Changing a minibinder against a DUF2922 domain-containing protein from Bacillota

The target is a DUF2922 domain-containing protein from Bacillota.

Target sequence: MAEKRLEMIFKNQLGTTTKITVDDVRDNITGADVQAAMELVINKNIFRTNSGELVEIESARIVATDVTEIIA

Starting binder sequence: DDEVFFDIDFDDDEFEENDDDDEIRALVRGLRRRFKEAERAIERAFRRGKDAKVKVRVKVKGMEEEMEADSEKRVRKFFALILLLLEIFFSPQ

Folding the sequences together gives this model.
């Protein structure tokens, strides 16, 4: 079955990055939805890393996986 | 005593009734109740030892997030974030 994994990459305060992933996101998710989610993560300021807070959107991607059953 | 772990793994799918986004709304309601119970226990943990190391993990749908909390206020923010993200990532639009 196809599944979509969202990978959101943030820039930390000191210049390193942090990746947050979400499995099985809805099929019709858009770039605007993802941007809104990442802004929430930044604005809530929940996550603390050894390189400081998450401060900026670096990038995001959807990884899609298809699995075909060969033996049935 | 050095580290207190709260693990919220929420698997209750309901169904189906659906007048709108009932699956996600039901999930959000159930999760809010679990979060309130956790908040009470976490508040007690911080009151007993201000140096307590509290970790909170939430697993719901395809999200699994963990944070180390230094206050119950930060835990409440974490829970609020989870609920908002749940709507964005999994609600049918």
């Amino acid at each position: 079955m196809a599944e979509k994994r969202l990978e959101m990459i943030f820039k930390n305060q000191l210049g390193t990055t942090t990746k947050i992933t979400v499995d099985d996101v809805r099929d019709n998710i858009t770039g605007a939805d993802v941007q809104a989610a990442m802004e929430l993560v930044i604005n809530k300021n929940i996550f603390r890393t050894n390189s400081g807070e998450l401060v900026e959107i670096e990038s995001a991607r959807i990884v899609a996986t298809d699995v075909t059953e060969i033996i049935a | 005593d050095d580290e207190v772990f709260f693990d919220i793994d929420f698997d209750d799918d309901e169904f189906e009734e659906n007048d709108d986004d009932d699956e996600i709304r039901a999930l959000v309601r159930g999760l809010r109740r679990r979060f309130k119970e956790a908040e009470r226990a976490i508040e007690r943990a911080f009151r007993r030892g201000k140096d307590a190391k509290v970790k909170v993990r939430v697993k719901v749908k395809g999200m699994e997030e963990e944070m180390e909390a230094d206050s119950e206020k930060r835990v409440r923010k974490f829970f609020a974030l989870i609920l908002l993200l749940l709507e964005i990532f999994f609600s049918p639009q």

The structures here are computed models, and every effect on binding was judged on a computer from a model's own rating of the interface; nothing was measured.

Problem: I was wondering whether you might tell me if a variant with F to I at position 6, E to L at position 65 and K to R at position 77 is a weaker binder of the target than the starting design.

Solution: Not weaker; stronger, in fact, by prediction. The variant becomes the current lead. Binder residue 77, on the second helix, rests against the target's I46 before and after, but R77 also hydrogen-bonds through its side chain to the backbone of the target's K44 and N45. On the third strand, E65 only grazes the target's I20, T21 and F47, while L65 settles against F47. Residue 6, on the first strand, has no steady target contact either way. A greasy leucine probably suits the aromatic F47 better than a charged glutamate does, but the three mutations came together and can't be credited separately.

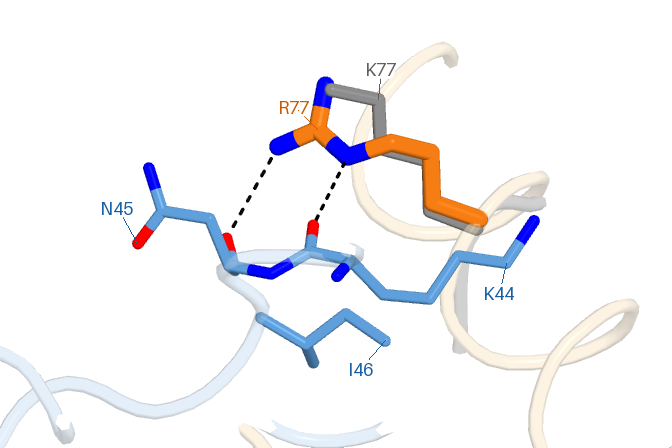
Close-up of K to R at position 77, with the old side chain in gray, the new one in orange and the target's K44, N45 and I46 in blue. Dashes in these pictures mark polar contacts in a single prediction; some don't hold up in repeat predictions, and the text doesn't count them.

Problem: How would you describe the impact of L to M at position 65 and L to K at position 85 on binding?

Solution: Negative, most likely, and by a large margin. The current lead stays. In it, L65 lies against the target's F47, and L85, on the binder's second helix, lies against the target's A37. With both mutations in place the model can't settle how the two proteins dock, so there are no new contacts to read. The likelier culprit is K85, since it puts a positive charge where a greasy side chain met a small greasy one. Methionine at 65 is a milder change, though it was not tested alone.

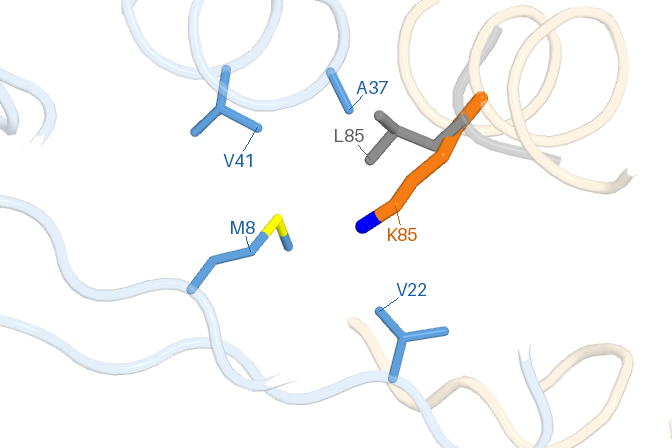
Close-up of L to K at position 85, laid onto the earlier design's pose, with the target's M8, V22, A37 and V41.

Problem: Please excuse the basic question, but what do F to M at position 78, L to R at position 84 and I to D at position 88 do to affinity for the target?

Solution: They reduce it, according to the prediction, so the current lead stays. All three sit on the binder's second helix. M78 still covers the target's I46 and F47, and R84 still lies against L40. Position 88 changes most: its backbone keeps a hydrogen bond to the target's R26, but D88 gives up the contact I88 made with D33 and A37. Aspartate is charged and can't replace isoleucine's greasy contact with A37, and the target's D33 is negative too, which may add to the cost. Elsewhere, R77 loses its bond to the backbone of N45.

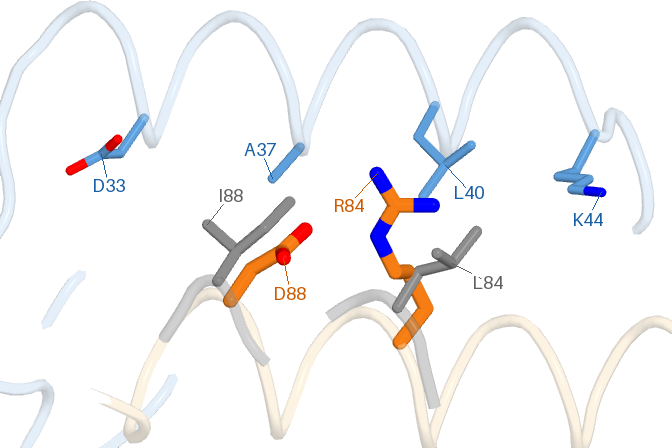
Close-up of I to D at position 88 and L to R at position 84, with the target's D33, A37, L40 and K44.

Problem: Could you give me your best estimate of whether M to S at position 63, R to K at position 74 and F to Y at position 90 strengthen, weaken or preserve binding to the target?

Solution: They weaken it, by this estimate, and by a large margin. The current lead stays. On the third strand, M63 has only a light touch on the target's V22, while S63 hydrogen-bonds through its side chain to the backbone of D23. On the second helix, R74 bonds to the backbone of N45 and I46, and K74 keeps only a contact with I46. Y90 holds F90's place against V22, D24 and V25 and adds a bond to the backbone of D23. The binder's G62 also loses its backbone pairing with D23. Losing the bonds made by R74 may matter, but the contacts don't fully explain so large a drop.

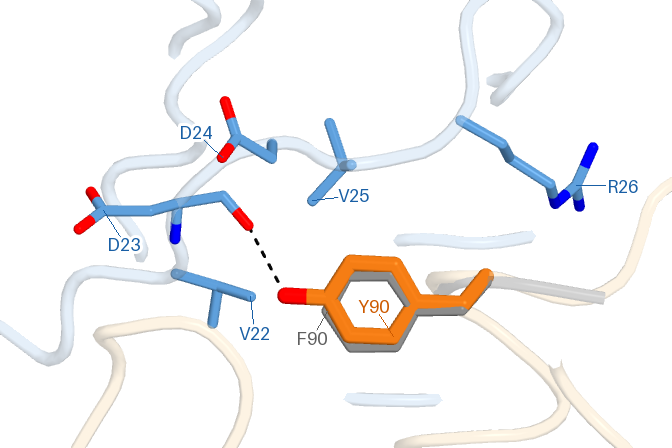
Close-up of F to Y at position 90, with the target's V22, D23, D24, V25 and R26.

Problem: True or false: a variant with R to K at position 77 and L to A at position 81 would outperform the current lead in binding the target.

Solution: False; it is predicted to underperform, and the current lead stays. On the binder's second helix, L81 spreads across the target's L40, V41, K44, I46 and F47, whereas A81 reaches only I46. Next to it, K77 loses the bonds R77 makes to the backbone of K44 and N45 and is left with a faint touch on K44 and I46. Alanine is probably too small to fill the space leucine occupied. Since lysine arrived at 77 at the same time, the loss can't be divided between them.

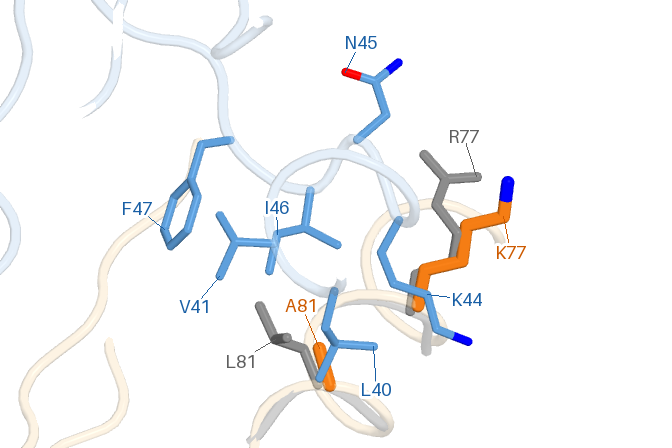
Close-up of L to A at position 81 and R to K at position 77, with the target's L40, V41, K44, N45, I46 and F47.

Problem: What are L to Y at position 85 and F to W at position 89 likely to do to binding?

Solution: Likely diminish it, and severely. The current lead stays. Both residues are on the binder's second helix. L85 meets the target's A37, and F89 is in touch with L6, M8, V22, V25, I29 and A37, while its backbone pairs with that of R26. With tyrosine and tryptophan there, the model finds no docking it trusts. Both newcomers are larger than what they replace, so crowding is a plausible reason, but the two mutations were not separated.

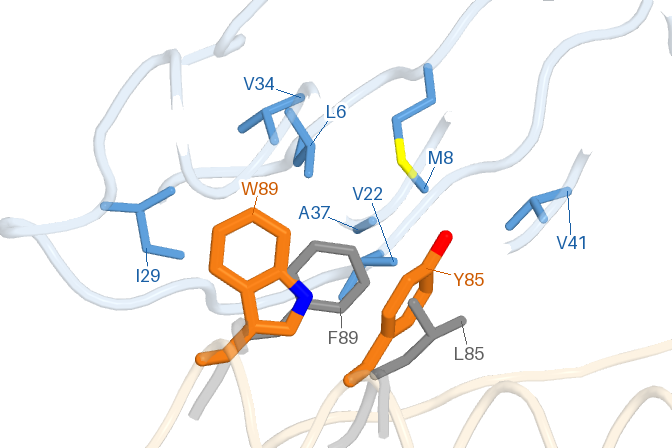
Close-up of F to W at position 89 and L to Y at position 85, with the target's L6, M8, V22, I29, V34, A37 and V41.

Problem: I was wondering whether you might tell me if M to F at position 67, R to E at position 77 and S to T at position 91 make this a weaker binder of the target.

Solution: Yes, a weaker binder, by prediction, and the current lead stays. F67, on the third strand, keeps M67's contact with the target's I46 and adds F47. T91, in the loop after the second helix, keeps the backbone bond to R26. The losses are at 77, where E77 drops R77's bonds to the backbone of K44 and N45 and only brushes I46. Glutamate is shorter than arginine and oppositely charged, which probably costs those bonds. A charge pair with the target's K44 might have been hoped for, but none appears.

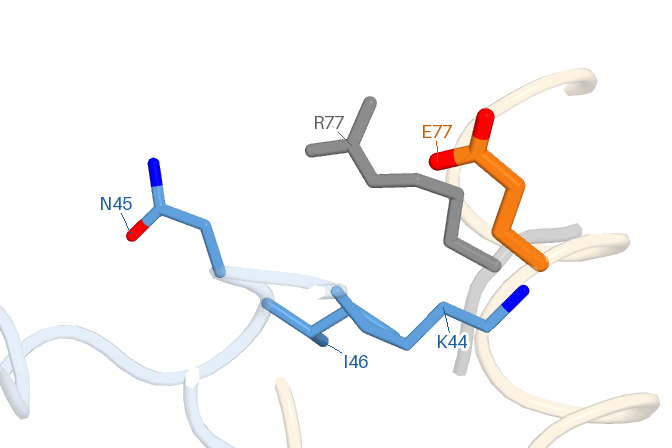
Close-up of R to E at position 77, with the target's K44, N45 and I46.

Problem: How would you describe the impact of M to F at position 63 and F to Y at position 90 on binding?

Solution: Negligible, most likely. The current lead stays. F63 makes a firmer contact with the target's V22 than M63 does. Y90 stays against V22, D24 and V25 and again bonds to the backbone of D23. Against that, R77 loses its bond to the backbone of N45, and F89 lets go of I29. Gains and losses may simply cancel. Y90 was also present in the much weaker variant with S63 and K74, so tyrosine alone is unlikely to account for that earlier drop.

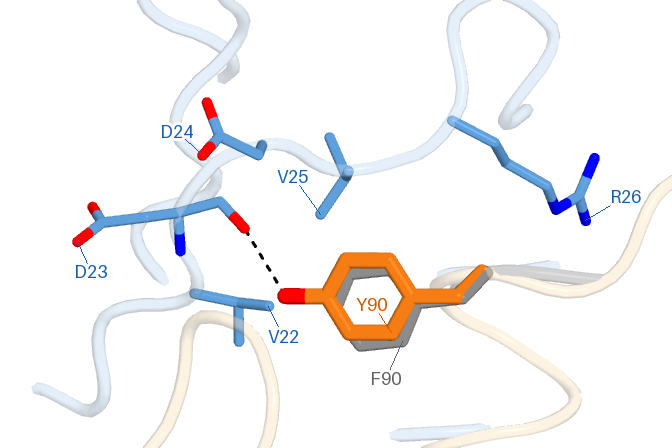
Close-up of F to Y at position 90, with the target's V22, D23, D24, V25 and R26.

Problem: Please excuse the basic question, but what do R to Y at position 74 and S to Q at position 91 do to affinity for the target?

Solution: They leave it about where it was, by prediction, so the current lead stays. R74 bonds to the backbone of the target's N45 and I46 but also sits close to R48, which carries the same positive charge. Y74 merely skims N45 and I46. Q91 loses S91's backbone bond to R26. On contacts alone one would expect a loss. Removing the repulsion between R74 and R48 may offset it, though the contacts don't settle the matter.

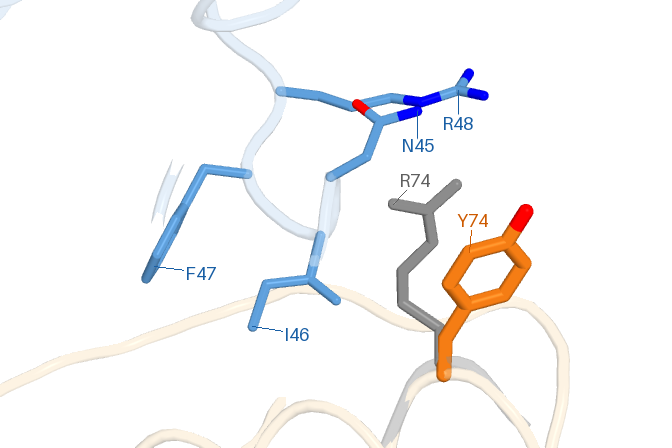
Close-up of R to Y at position 74, with the target's N45, I46, F47 and R48.

Problem: Could you give me your best estimate of whether E to F at position 66 and D to W at position 70 strengthen, weaken or preserve binding to the target?

Solution: They weaken it, by this estimate, and the current lead stays. In the loop before the second helix, D70 forms a salt bridge with the target's R48; W70 lies against R48 without one. On the third strand, residue 66 has only marginal contact with the target before and after. R77 also loses its bonds to the backbone of K44 and N45. Giving up a pair of opposite charges is a likely part of the cost, though F66 came along with it.

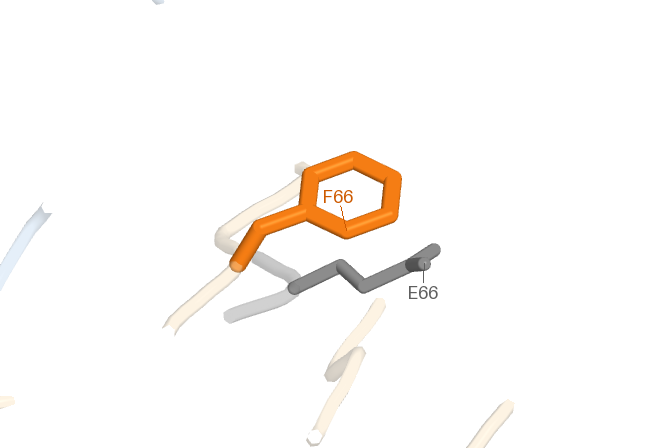
Close-up of E to F at position 66, where no target residue is close enough to be drawn.

Problem: True or false: a variant with R to H at position 74 and S to A at position 91 would outperform the current lead in binding the target.

Solution: True; it is predicted to outperform it, and it becomes the current lead. H74 keeps a side-chain bond to the backbone of the target's I46 and rests against that residue, while giving up R74's bond to N45. A91 loses the backbone bond to R26 and stays only lightly in touch with it. Histidine is mostly uncharged at neutral pH, so it may ease the repulsion with the target's R48 while still offering a polar group. R77 now comes close to R48 instead, and A91's share is unknown.

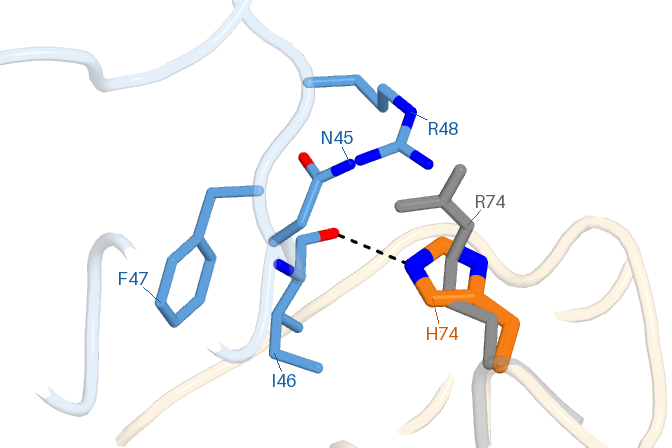
Close-up of R to H at position 74, with the target's N45, I46, F47 and R48.

Problem: What are F to Y at position 78 and F to R at position 90 likely to do to binding?

Solution: Likely diminish it, by a great deal. The current lead stays. Both positions are on the binder's second helix: F78 covers the target's I46 and F47, and F90 lies against V22, D24 and V25. With the mutations, the modelled docking is no longer dependable, so the new contacts are unknown. R90 is the stronger suspect, because a charged side chain is a poor match for V22 and V25. Y78 adds only a hydroxyl, but its effect was not isolated.

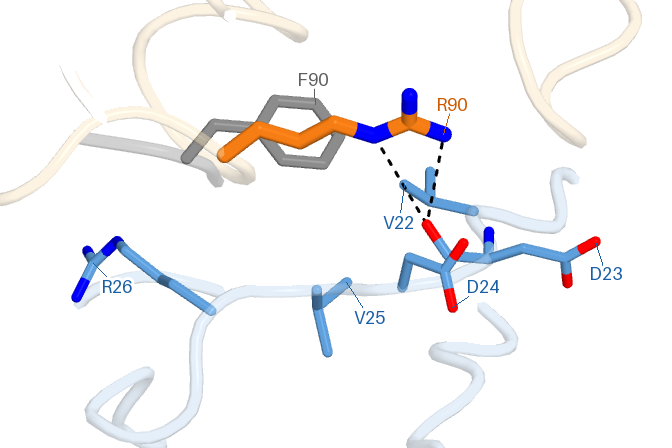
Close-up of F to R at position 90, with the target's V22, D23, D24, V25 and R26.

Problem: I was wondering whether you might tell me if M to T at position 67 and L to V at position 81 make this a weaker binder of the target.

Solution: Not weaker, just equivalent, by prediction. The current lead stays. T67 swaps M67's contact with the target's I46 for a side-chain bond to that residue's backbone, and it also touches F47. V81 keeps L40 and K44, loses V41 and gains I46. Valine is a little smaller than leucine but just as greasy, which may be why the site tolerates it better than it seemed to tolerate alanine.

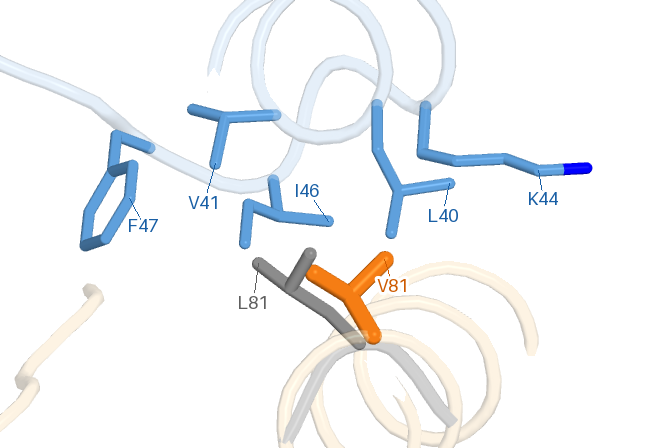
Close-up of L to V at position 81, with the target's L40, V41, K44, I46 and F47.

Problem: How would you describe the impact of G to D at position 49, M to T at position 67 and L to T at position 84 on binding?

Solution: Negative, most likely, and strongly so. The current lead stays. T67 again bonds to the backbone of the target's I46. T84, on the second helix, has only a weak hold on L40, where L84 sat firmly; threonine is smaller and more polar, a likely handicap there. Residue 49, in a loop, has no steady target contact before or after. T67 was tolerated beside V81, so suspicion leans toward D49 or T84, but the contacts don't account for a drop this large.

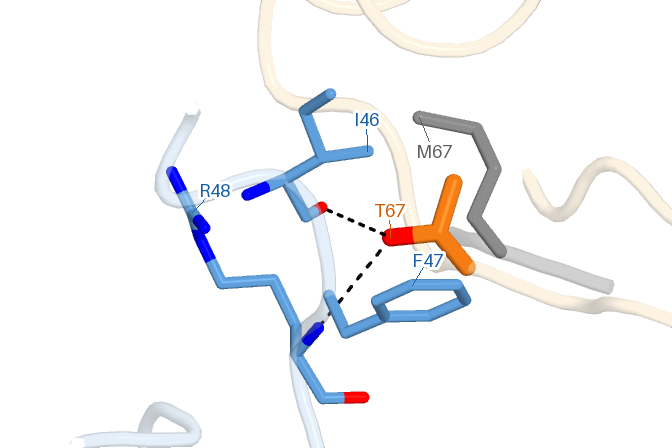
Close-up of M to T at position 67, with the target's I46, F47 and R48.

Problem: Please excuse the basic question, but what do G to W at position 62 and H to M at position 74 do to affinity for the target?

Solution: They reduce it greatly, by prediction, and the current lead stays. W62, in a loop, keeps G62's backbone pairing with the target's D23 and adds contact with D23 and D24. M74 loses H74's bond to the backbone of I46, though it touches I46 and R48. R77 loses its bonds to the backbone of K44 and N45. Extra contact from a bulky tryptophan evidently doesn't compensate in the model; the lost polar bonds may be part of the reason.

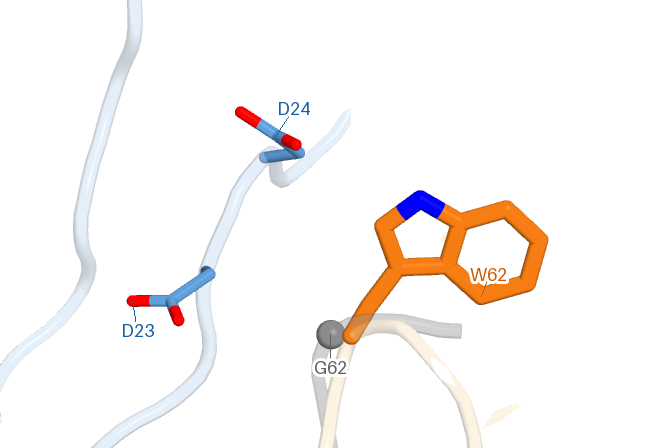
Close-up of G to W at position 62, with the target's D23 and D24.

Problem: Could you give me your best estimate of whether H to G at position 74 and R to K at position 77 strengthen, weaken or preserve binding to the target?

Solution: They weaken it, by this estimate, so the current lead stays. Neither G74 nor K77 keeps a steady contact with the target, so the side-chain bonds to the backbone of K44, N45 and I46 all disappear. M63, L65 and L81 pick up contacts with V22, I20 and I46, without making up the difference. Glycine has no side chain to offer, which probably explains the loss at 74; how much K77 adds is unclear.

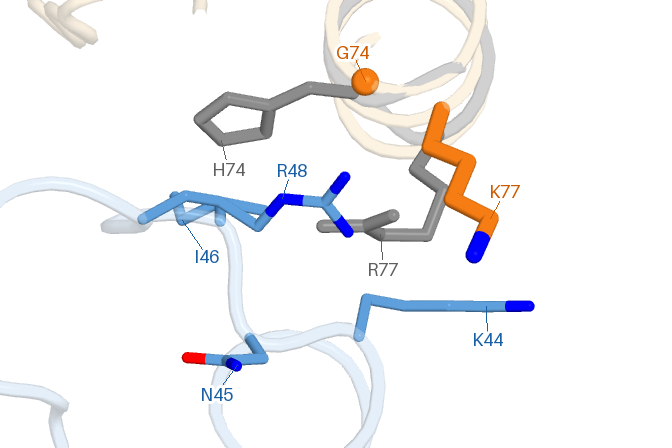
Close-up of R to K at position 77 and H to G at position 74, with the target's K44, N45, I46 and R48.

Problem: True or false: a variant with D to E at position 12, M to T at position 67 and L to V at position 81 would outperform the current lead in binding the target.

Solution: False; the two are predicted to tie, and the current lead stays. T67 and V81 make the same contacts as when they were tried without E12. Residue 12 lies in a loop with no steady target contact, and aspartate and glutamate carry the same charge, so E12 has little visible means of changing the interface.

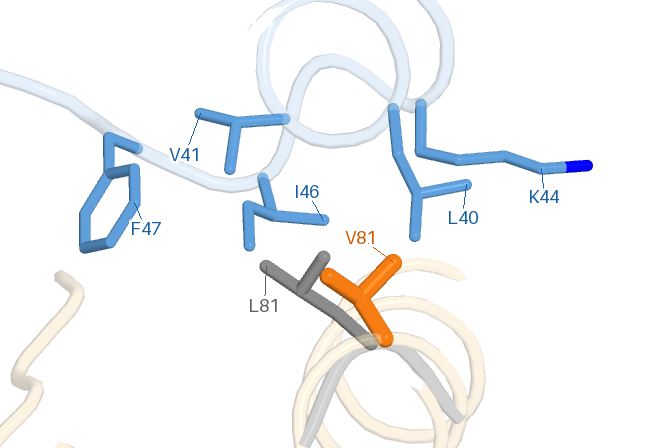
Close-up of L to V at position 81, with the target's L40, V41, K44, I46 and F47.

The best design overall is the one carrying I6, L65, H74, R77 and A91, and it is predicted to be far better than the start.

Final binder sequence: DDEVFIDIDFDDDEFEENDDDDEIRALVRGLRRRFKEAERAIERAFRRGKDAKVKVRVKVKGMELEMEADSEKHVRRFFALILLLLEIFFAPQ

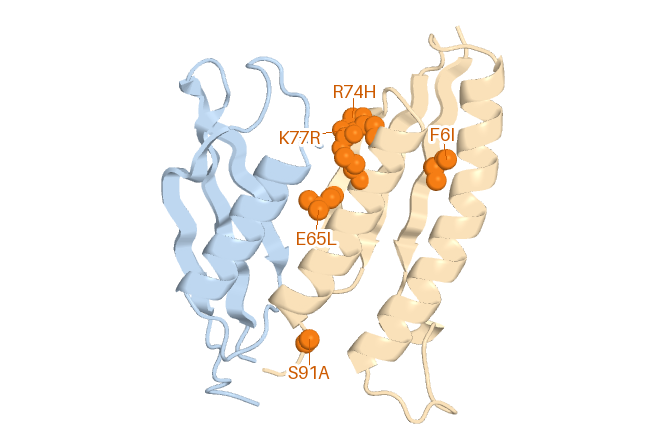
The whole final complex, with the target in pale blue, the binder in pale orange and the side chains that differ from the start as orange spheres.

What the predictions favor is a greasy face on the binder's second helix. F89 is its center, reaching L6, M8, V22, V25, I29 and A37 of the target. L81, L84, L85 and I88 line the target's helix around A37, L40 and V41, and F78 covers I46 and F47. Valine looks acceptable at 81. Charged or shrunken side chains along this face, and larger ones at 85 and 89, only appeared in variants that fared worse, though always alongside other mutations. At 90 an aromatic residue seems to be wanted: tyrosine was tolerated in one pairing, while arginine came with a large loss.

Around that face, the predictions favor polar side chains that can reach the target's exposed backbone near K44, N45 and I46. Arginine at 77 was part of one gain, and every variant that replaced it fared worse. Histidine at 74 was part of the other gain; tyrosine held even there, while lysine, methionine and glycine came with losses. D70 is worth keeping as a partner for the target's R48, and G62 for its backbone pairing with D23. On the third strand, leucine at 65 suits F47, and 67 accepts methionine or, beside V81, threonine.

The things to avoid, then, are charge buried against the target's greasy patch, bulk added at 62, and the loss of side chains that bond to the target's backbone. Because no mutation was tested alone, these remain leanings rather than rules.